# Fitting a minibinder to a helix-turn-helix protein

A binding site that mixes oily and charged side chains poses a chemical problem: a partner must cover nonpolar surface without stranding polar groups away from water. The site considered here, on a DNA-binding helix-turn-helix protein from Bacillota, is such a mixture, with leucines and isoleucines lying among glutamates and arginines. The binder is a helical miniprotein of 72 residues. All structures and effects described come from computational prediction, and none from binding experiments.

Target sequence (possibly one domain of the protein): MSRCSDKILSMLSEKNMSYGELSRRTGIPKSALQRYAVGETEKIPVDRLEQIAYALDTTPAELLEWESDTGNSMYGNHVQNLLYFEKNQELLDLYKEIYDNQTLALLFDKTRDLDPSDLEMVLTIINGIRKERGLD

Starting binder: SEERRRWRRYLDELAELAEDMPDEERRLVRRIIRVLRPLVDEPDEGYYPILRIFVGALLAMAIEAALEAARQ

Structure prediction before any mutation:
Amino acid sequence: MSRCSDKILSMLSEKNMSYGELSRRTGIPKSALQRYAVGETEKIPVDRLEQIAYALDTTPAELLEWESDTGNSMYGNHVQNLLYFEKNQELLDLYKEIYDNQTLALLFDKTRDLDPSDLEMVLTIINGIRKERGLD
Amino acid sequence: SEERRRWRRYLDELAELAEDMPDEERRLVRRIIRVLRPLVDEPDEGYYPILRIFVGALLAMAIEAALEAARQ
């Protein structure tokens, strides 16, 4: 949250770019950009975050991946997932359908960090449950 | 590669598990697998985050289906 805001402010300073110039490049009102950089806004809309990132010669993923995981995230895993799928409408539609399922939405956010061996372990557990219940 | 073969196996096992799911969930799982299978076969840049996200969701659906079946 504040690290994303701090990164925006730092990059503006590093590039000697004014809020006026950033506003011209992004189409975002200068007052909104000022609030984002100071951290007074709870959430930056995903489309605006993309515009800001590209104007600063970075990517939304880099801005979001640089944030500290303190348990308080304005752009939790849901926002990151939307950014990954932004340019693939079929995947975005599927993601939204999964997210509408309450149980799957919780597990969906947690599975991004699992490696292949973790996934294989889960499959083994599932198959063990099915065998125990006689479902195979 | 071995990693590609592993992901194919995961998708195949999940497709088999989907046969025991209720109709709506089975259709959703089949759609997701249909989209993911080409990514595993001919991966492009950035496919691993996409693959992990959707395989994780499919595993969650399989867990819920297995638990629901166990209650009956």

The starting binder has no reliably predicted position on the target. Each trial applies one or more mutations to the working design, meaning the best design so far, and is judged against it.

## Trial 1: I53Q

I53Q, in binder helix 3, leaves the ranking about the same. A branched hydrocarbon becomes a polar amide, but neither version can be placed on the target with confidence, so there are no contacts to compare. The mutation is not kept.

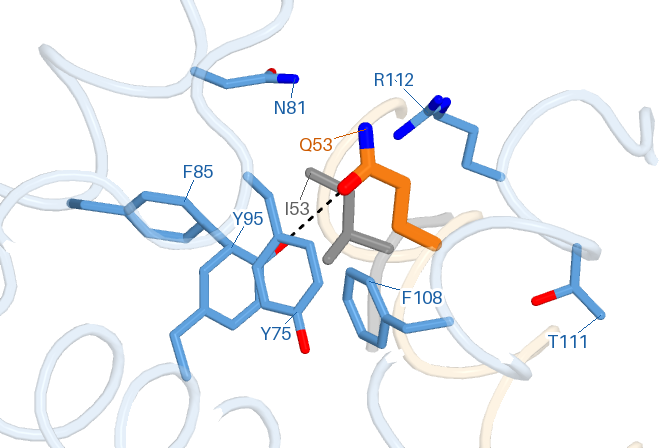
I53Q with target F108, T111 and R112 among the residues drawn; in the close-ups, the old side chain is gray, the new one orange and the target's residues blue. Dashes in these pictures mark polar contacts in a single prediction; the description keeps to bonds found in a majority of the models.

## Trial 2: I63L

With I63L, farther along helix 3, the design ranks better. The binder now takes up a definite position, with L63 resting against target I126. Leucine and isoleucine are equal in size but branch at different carbons, so the gain may reflect shape, or leucine's greater preference for helices. I63L enters the working design.

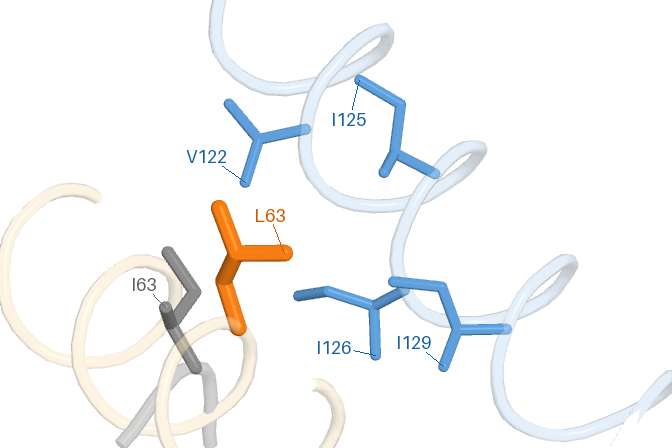
I63L beside target V122, I125, I126 and I129.

## Trial 3: Y10K+E13V+V35L

Y10K+E13V+V35L, spanning helices 1 and 2, gives a far poorer predicted binder. In the working design, Y10 hydrogen-bonds to target E120, Y10 and E13 both touch target L123, and V35 lies against target E90, L91 and L94. The variant no longer docks convincingly. Loss of the tyrosine ring is a plausible cause, but the three mutations cannot be separated here, and all are dropped.

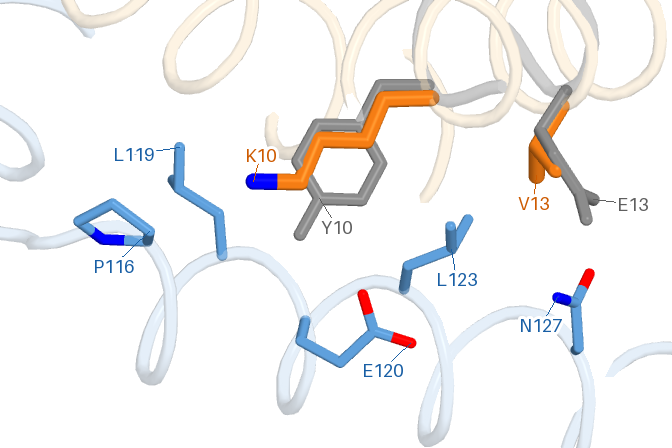
Y10K+E13V, with the variant overlaid on the earlier design's pose, near target L119, E120 and L123.

## Trial 4: I32W

The predicted effect of I32W, in helix 2, is neutral. Isoleucine touches target L94, while the larger tryptophan also reaches target I98 and hydrogen-bonds to target E97. These added contacts bring no clear advantage, so the binder keeps I32.

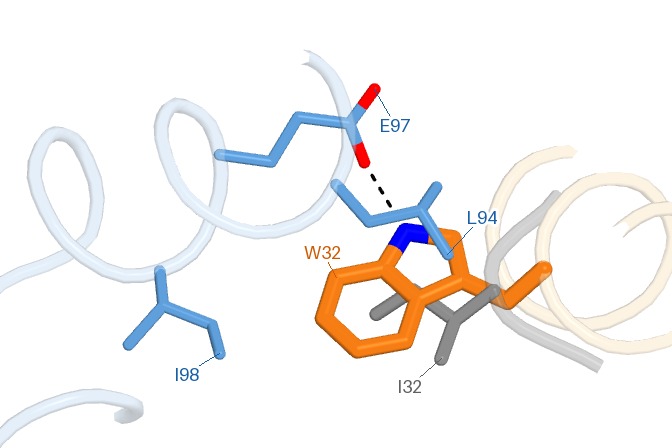
I32W with target L94, E97 and I98.

## Trial 5: L17N+L28H+A57N

L17N+L28H+A57N, one mutation in each helix, ranks worse. Beforehand, binder L17 meets target I126 and R130, binder L28 meets target L104, and binder A57 meets target F108. Afterward, the binder's placement is uncertain. Each replacement puts a polar group where a hydrocarbon faced largely nonpolar surface, which probably makes burial more costly. The set is discarded.

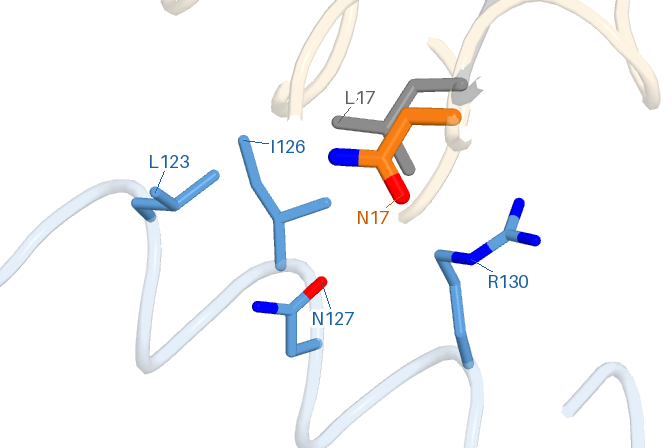
L17N with target L123, I126, N127 and R130.

## Trial 6: F54V

F54V, in helix 3, has a negative predicted effect. The phenylalanine ring lies against target L91, Y95 and I98, and with valine no dependable complex emerges. Since valine is also hydrophobic, the position seems to need the ring's reach or breadth. F54 stays.

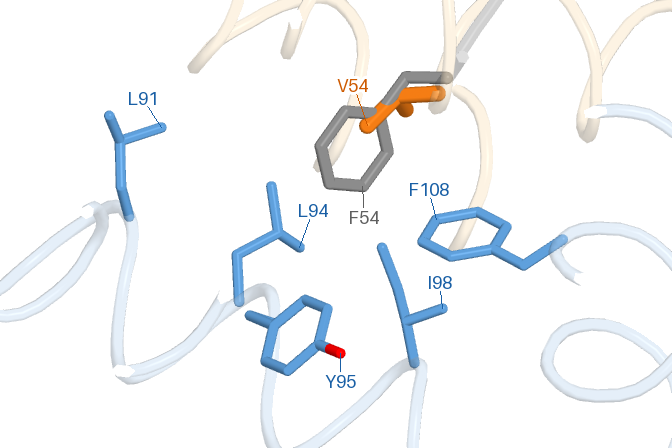
F54V among target L91, L94, Y95, I98 and F108.

## Trial 7: A57F

A57F, one helical turn beyond binder F54, makes a far better predicted binder. Alanine reaches only target F108, whereas phenylalanine spreads across target I98, L104, L107 and F108. The ring appears to fill a hydrophobic space that a methyl group leaves mostly empty.

Elsewhere, binder Y10 gains a hydrogen bond to the backbone of target E120, binder R31 meets target L94, and binder M61 leaves target L104. The working design now carries A57F+I63L.

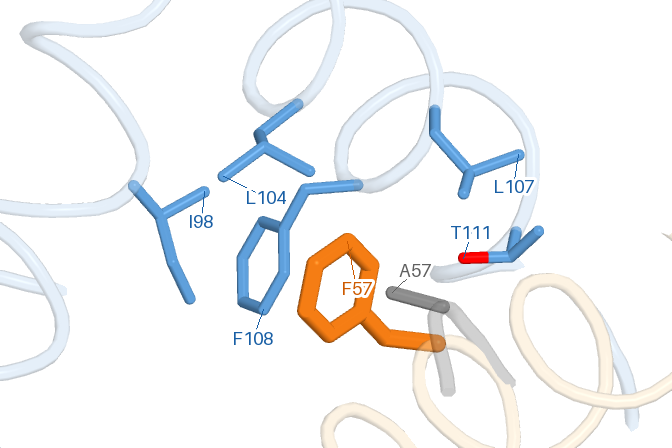
A57F with target I98, L104, L107, F108 and T111.

## Trial 8: A60L

A60L, another turn along helix 3, ranks about level with the working design. Leucine keeps alanine's contact with target L107 and extends to target T111, L114 and V122. Binder P49 also meets target Y84, but binder R52 loses its hydrogen bond to the backbone of target R112. Gains and losses may cancel, and A60 is retained.

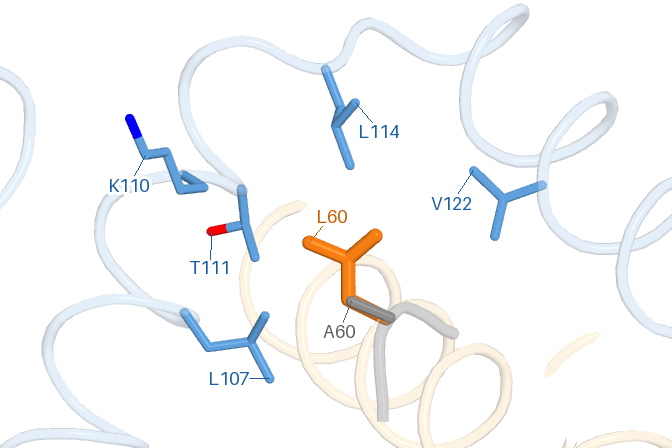
A60L beside target L107, T111, L114 and V122.

## Trial 9: Y10L

For Y10L, in helix 1, the predicted effect is strongly negative. Tyrosine covers target L119, E120 and L123, and hydrogen-bonds to that glutamate's side chain and backbone. Leucine preserves the packing and adds target P116, but its side chain cannot form hydrogen bonds. New contacts from binder R6 to target E120 and binder P49 to target Y84 do not compensate. The pairing of a ring with a hydroxyl probably matters here, which would also fit trial 3. Y10 stays.

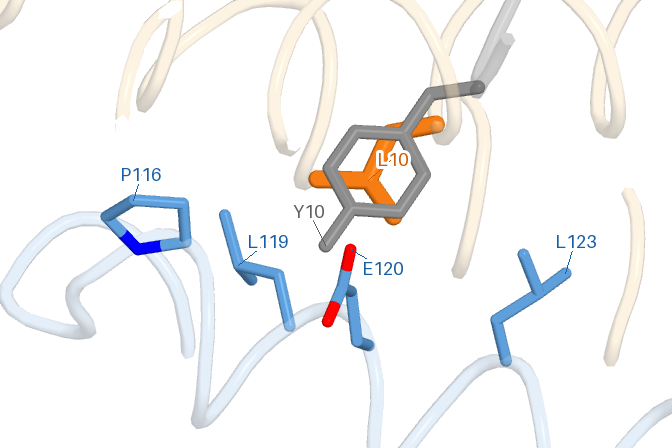
Y10L with target P116, L119, E120 and L123.

## Trial 10: I32W+F57H+E64L

The combination I32W+F57H+E64L ranks far worse. Binder W32 repeats its contacts from trial 4, and L64 in helix 3 touches target L107 as the glutamate did. Binder H57 keeps phenylalanine's neighbors and adds a hydrogen bond to the backbone of target F108. Among other shifts, binder Y10 loses its bond to the target backbone and binder A60 leaves target L107.

Because I32W was neutral in an earlier design, suspicion falls on burying a polar histidine among hydrocarbons, although E64L may contribute. None is kept.

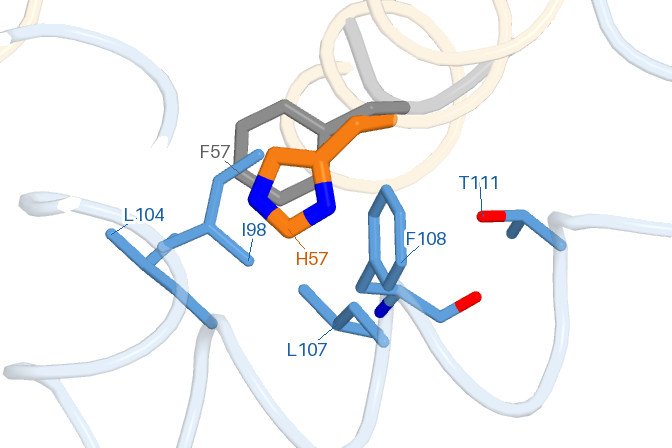
F57H with target I98, L104, L107, F108 and T111.

## Trial 11: G56L

G56L, in helix 3, yields a much poorer predicted binder. Glycine only grazes target T111, L114 and L119, while leucine presses against the latter two. Binder Y47 and R52 pick up target Y84 and P116, respectively, and binder Y10 loses its bond to the backbone of target E120. A likely reading is that glycine lets the helix approach closely, and a bulky side chain disturbs that fit. G56 remains.

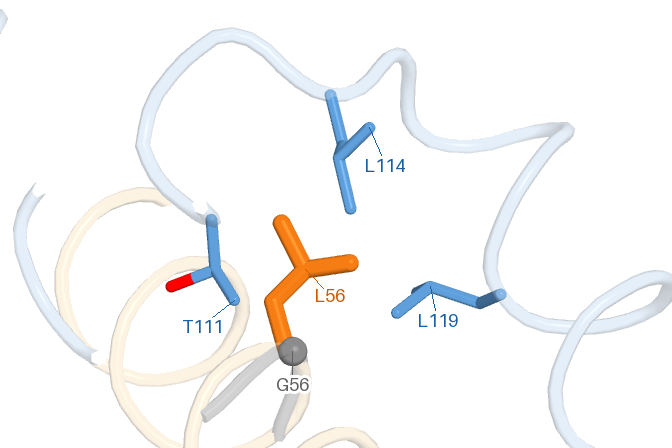
G56L facing target T111, L114 and L119.

## Trial 12: L17Y+R31T+P49R

The ranking hardly moves with L17Y+R31T+P49R. In helix 1, Y17 keeps leucine's contacts with target I126 and R130, adds target L123 and hydrogen-bonds to target N127. In helix 2, T31 still touches target L94 but lacks arginine's salt bridge to target E97. In helix 3, where proline had no consistent partner, R49 meets target E65 and Y84 and hydrogen-bonds to the latter, but brings its positive charge near target R112.

Binder Y10 and R52 also lose bonds to the target backbone, and binder L59 leaves target L123. Opposing effects may balance, and the working design is unchanged.

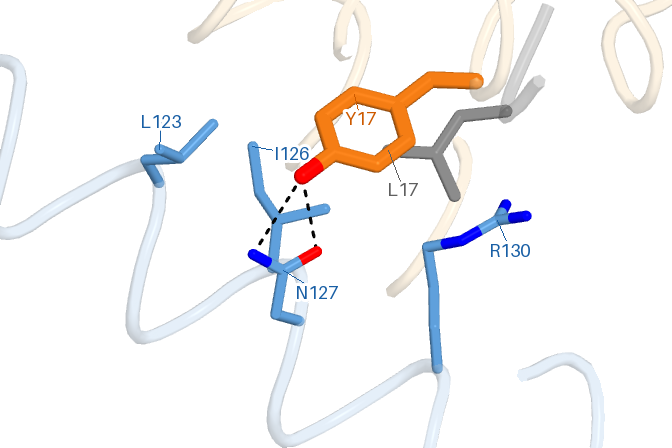
L17Y with target L123, I126, N127 and R130.

## Trial 13: L67E

L67E, near the end of helix 3, has essentially no predicted effect. Leucine rests on target I129, which glutamate only brushes. This contact seems to contribute little, perhaps because it lies at the rim, where a charge can stay in water. L67 is retained.

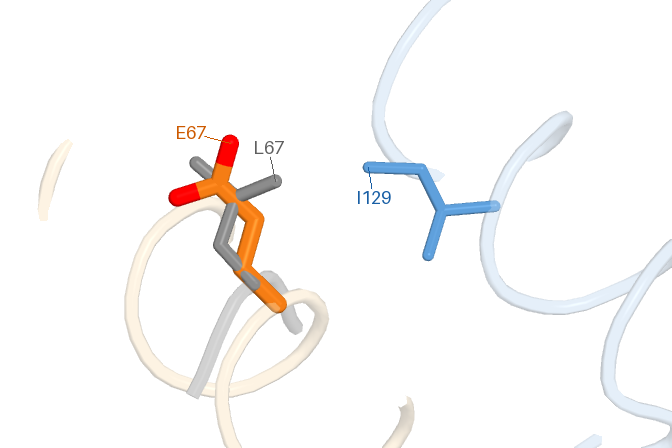
L67E beside target I129.

## Trial 14: F57K

With F57K, the design ranks far worse. The ring's packing against target I98, L104, L107 and F108 gives way to a complex that cannot be modelled confidently. Burying lysine's charge in this patch would probably be costly. This single mutation supports the preference for a large nonpolar group suggested by the alanine, asparagine and histidine variants. F57 stays.

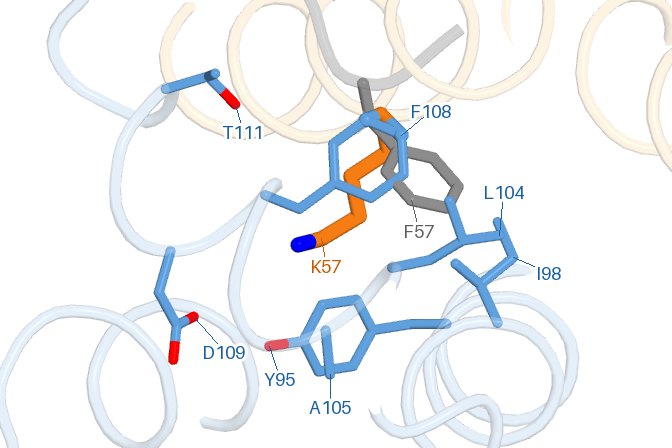
F57K with target residues including I98, L104, F108 and D109.

## Trial 15: R31L+A69L+A70L

R31L+A69L+A70L has a strongly negative predicted effect. Binder L31 keeps target L94 but gives up the salt bridge to target E97, which pairs with binder R27 instead. At the tip of helix 3, position 69 goes from skimming target L135 to lying against target I126 and I129, with a backbone hydrogen bond to target R133. Position 70 moves from target R133 to I129, and binder Y10 loses its bond to the target backbone.

That bond and the R31 salt bridge also vanish in trial 12 without a net penalty, so bulk at the helix tip may be responsible, though the contacts do not settle it. The set is dropped.

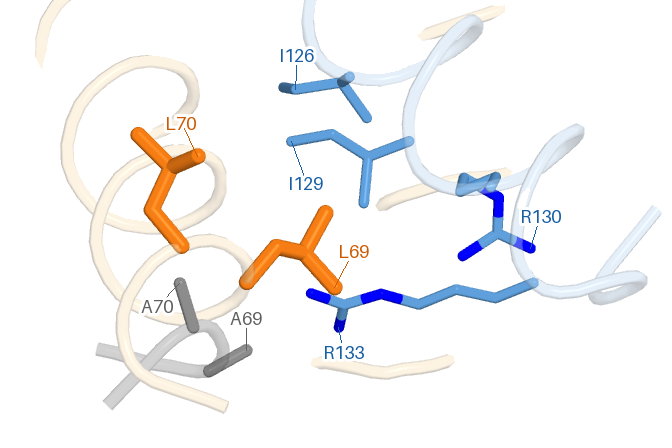
A69L+A70L, with the old binder overlaid on the new pose, near target I126, I129, R130 and R133.

## Trial 16: E13A+I53Q+V55I

E13A+I53Q+V55I produces a better predicted binder. In helix 1, A13 touches target L123 as glutamate did, without the charge. In helix 3, Q53 keeps isoleucine's packing against target F108 and R112 and adds a hydrogen bond to the F108 backbone, while I55 makes less contact with target L119 than valine did. Binder D44 and Y47 now engage target Y84, and binder W7 leaves target L119.

No single mutation can take the credit. I53Q was neutral in trial 1, though in a binder with no settled position. All three are carried forward.

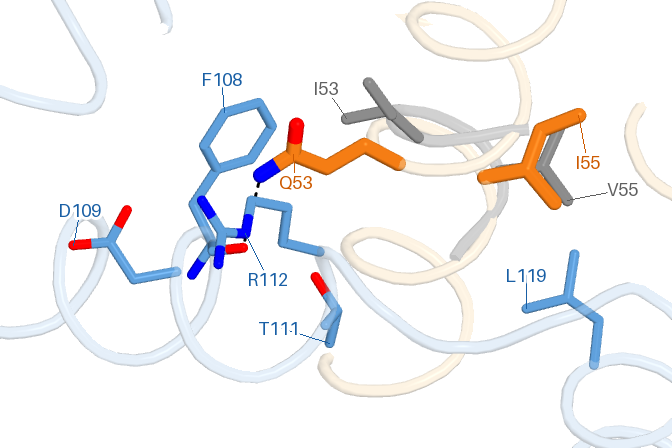
I53Q+V55I with target F108, D109, T111, R112 and L119.

## The resulting design

The best design overall carries E13A+I53Q+V55I+A57F+I63L and ranks far better than the start.

Final binder: SEERRRWRRYLDALAELAEDMPDEERRLVRRIIRVLRPLVDEPDEGYYPILRQFIGFLLAMALEAALEAARQ

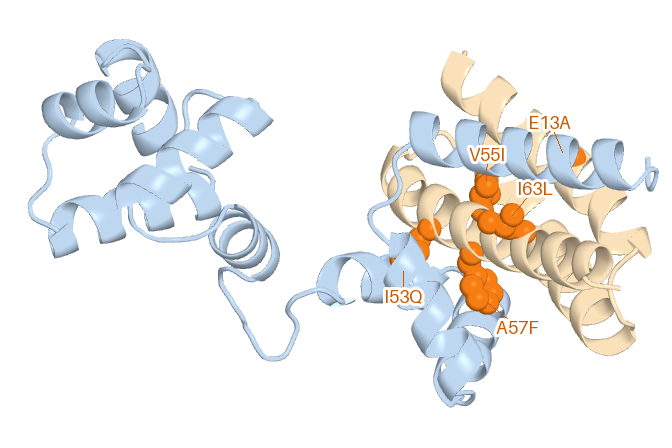
The whole final complex, with the target pale blue, the binder pale orange and the side chains that differ from the start as orange spheres.

## What this target wants from a binder

The predictions favor a hydrophobic core presented by binder helix 3. Large nonpolar rings suit positions 54 and 57, which together cover target L91, L94, I98, L104, L107 and F108. Leucine suits position 63, against target V122 and I126, and glycine is favored over leucine at position 56. On helix 1, position 10 favors tyrosine, which can both lie against target L119 and L123 and hydrogen-bond to target E120.

Polar contacts surround this core in the final model. Binder Q53 bonds to the backbone of target F108, binder D44 bonds to target Y84, and binder R9, D20 and R31 form salt bridges with target E120, R130 and E97, respectively. Their individual worth is not established.

The predictions argue against charge, and probably polarity, at binder position 57, against shrinking F54 or replacing Y10, and against bulk at position 56 and possibly 69 and 70. Larger side chains at positions 32 and 60 add contacts without improving the ranking, so extra size appears to help only where the target offers a matching nonpolar space.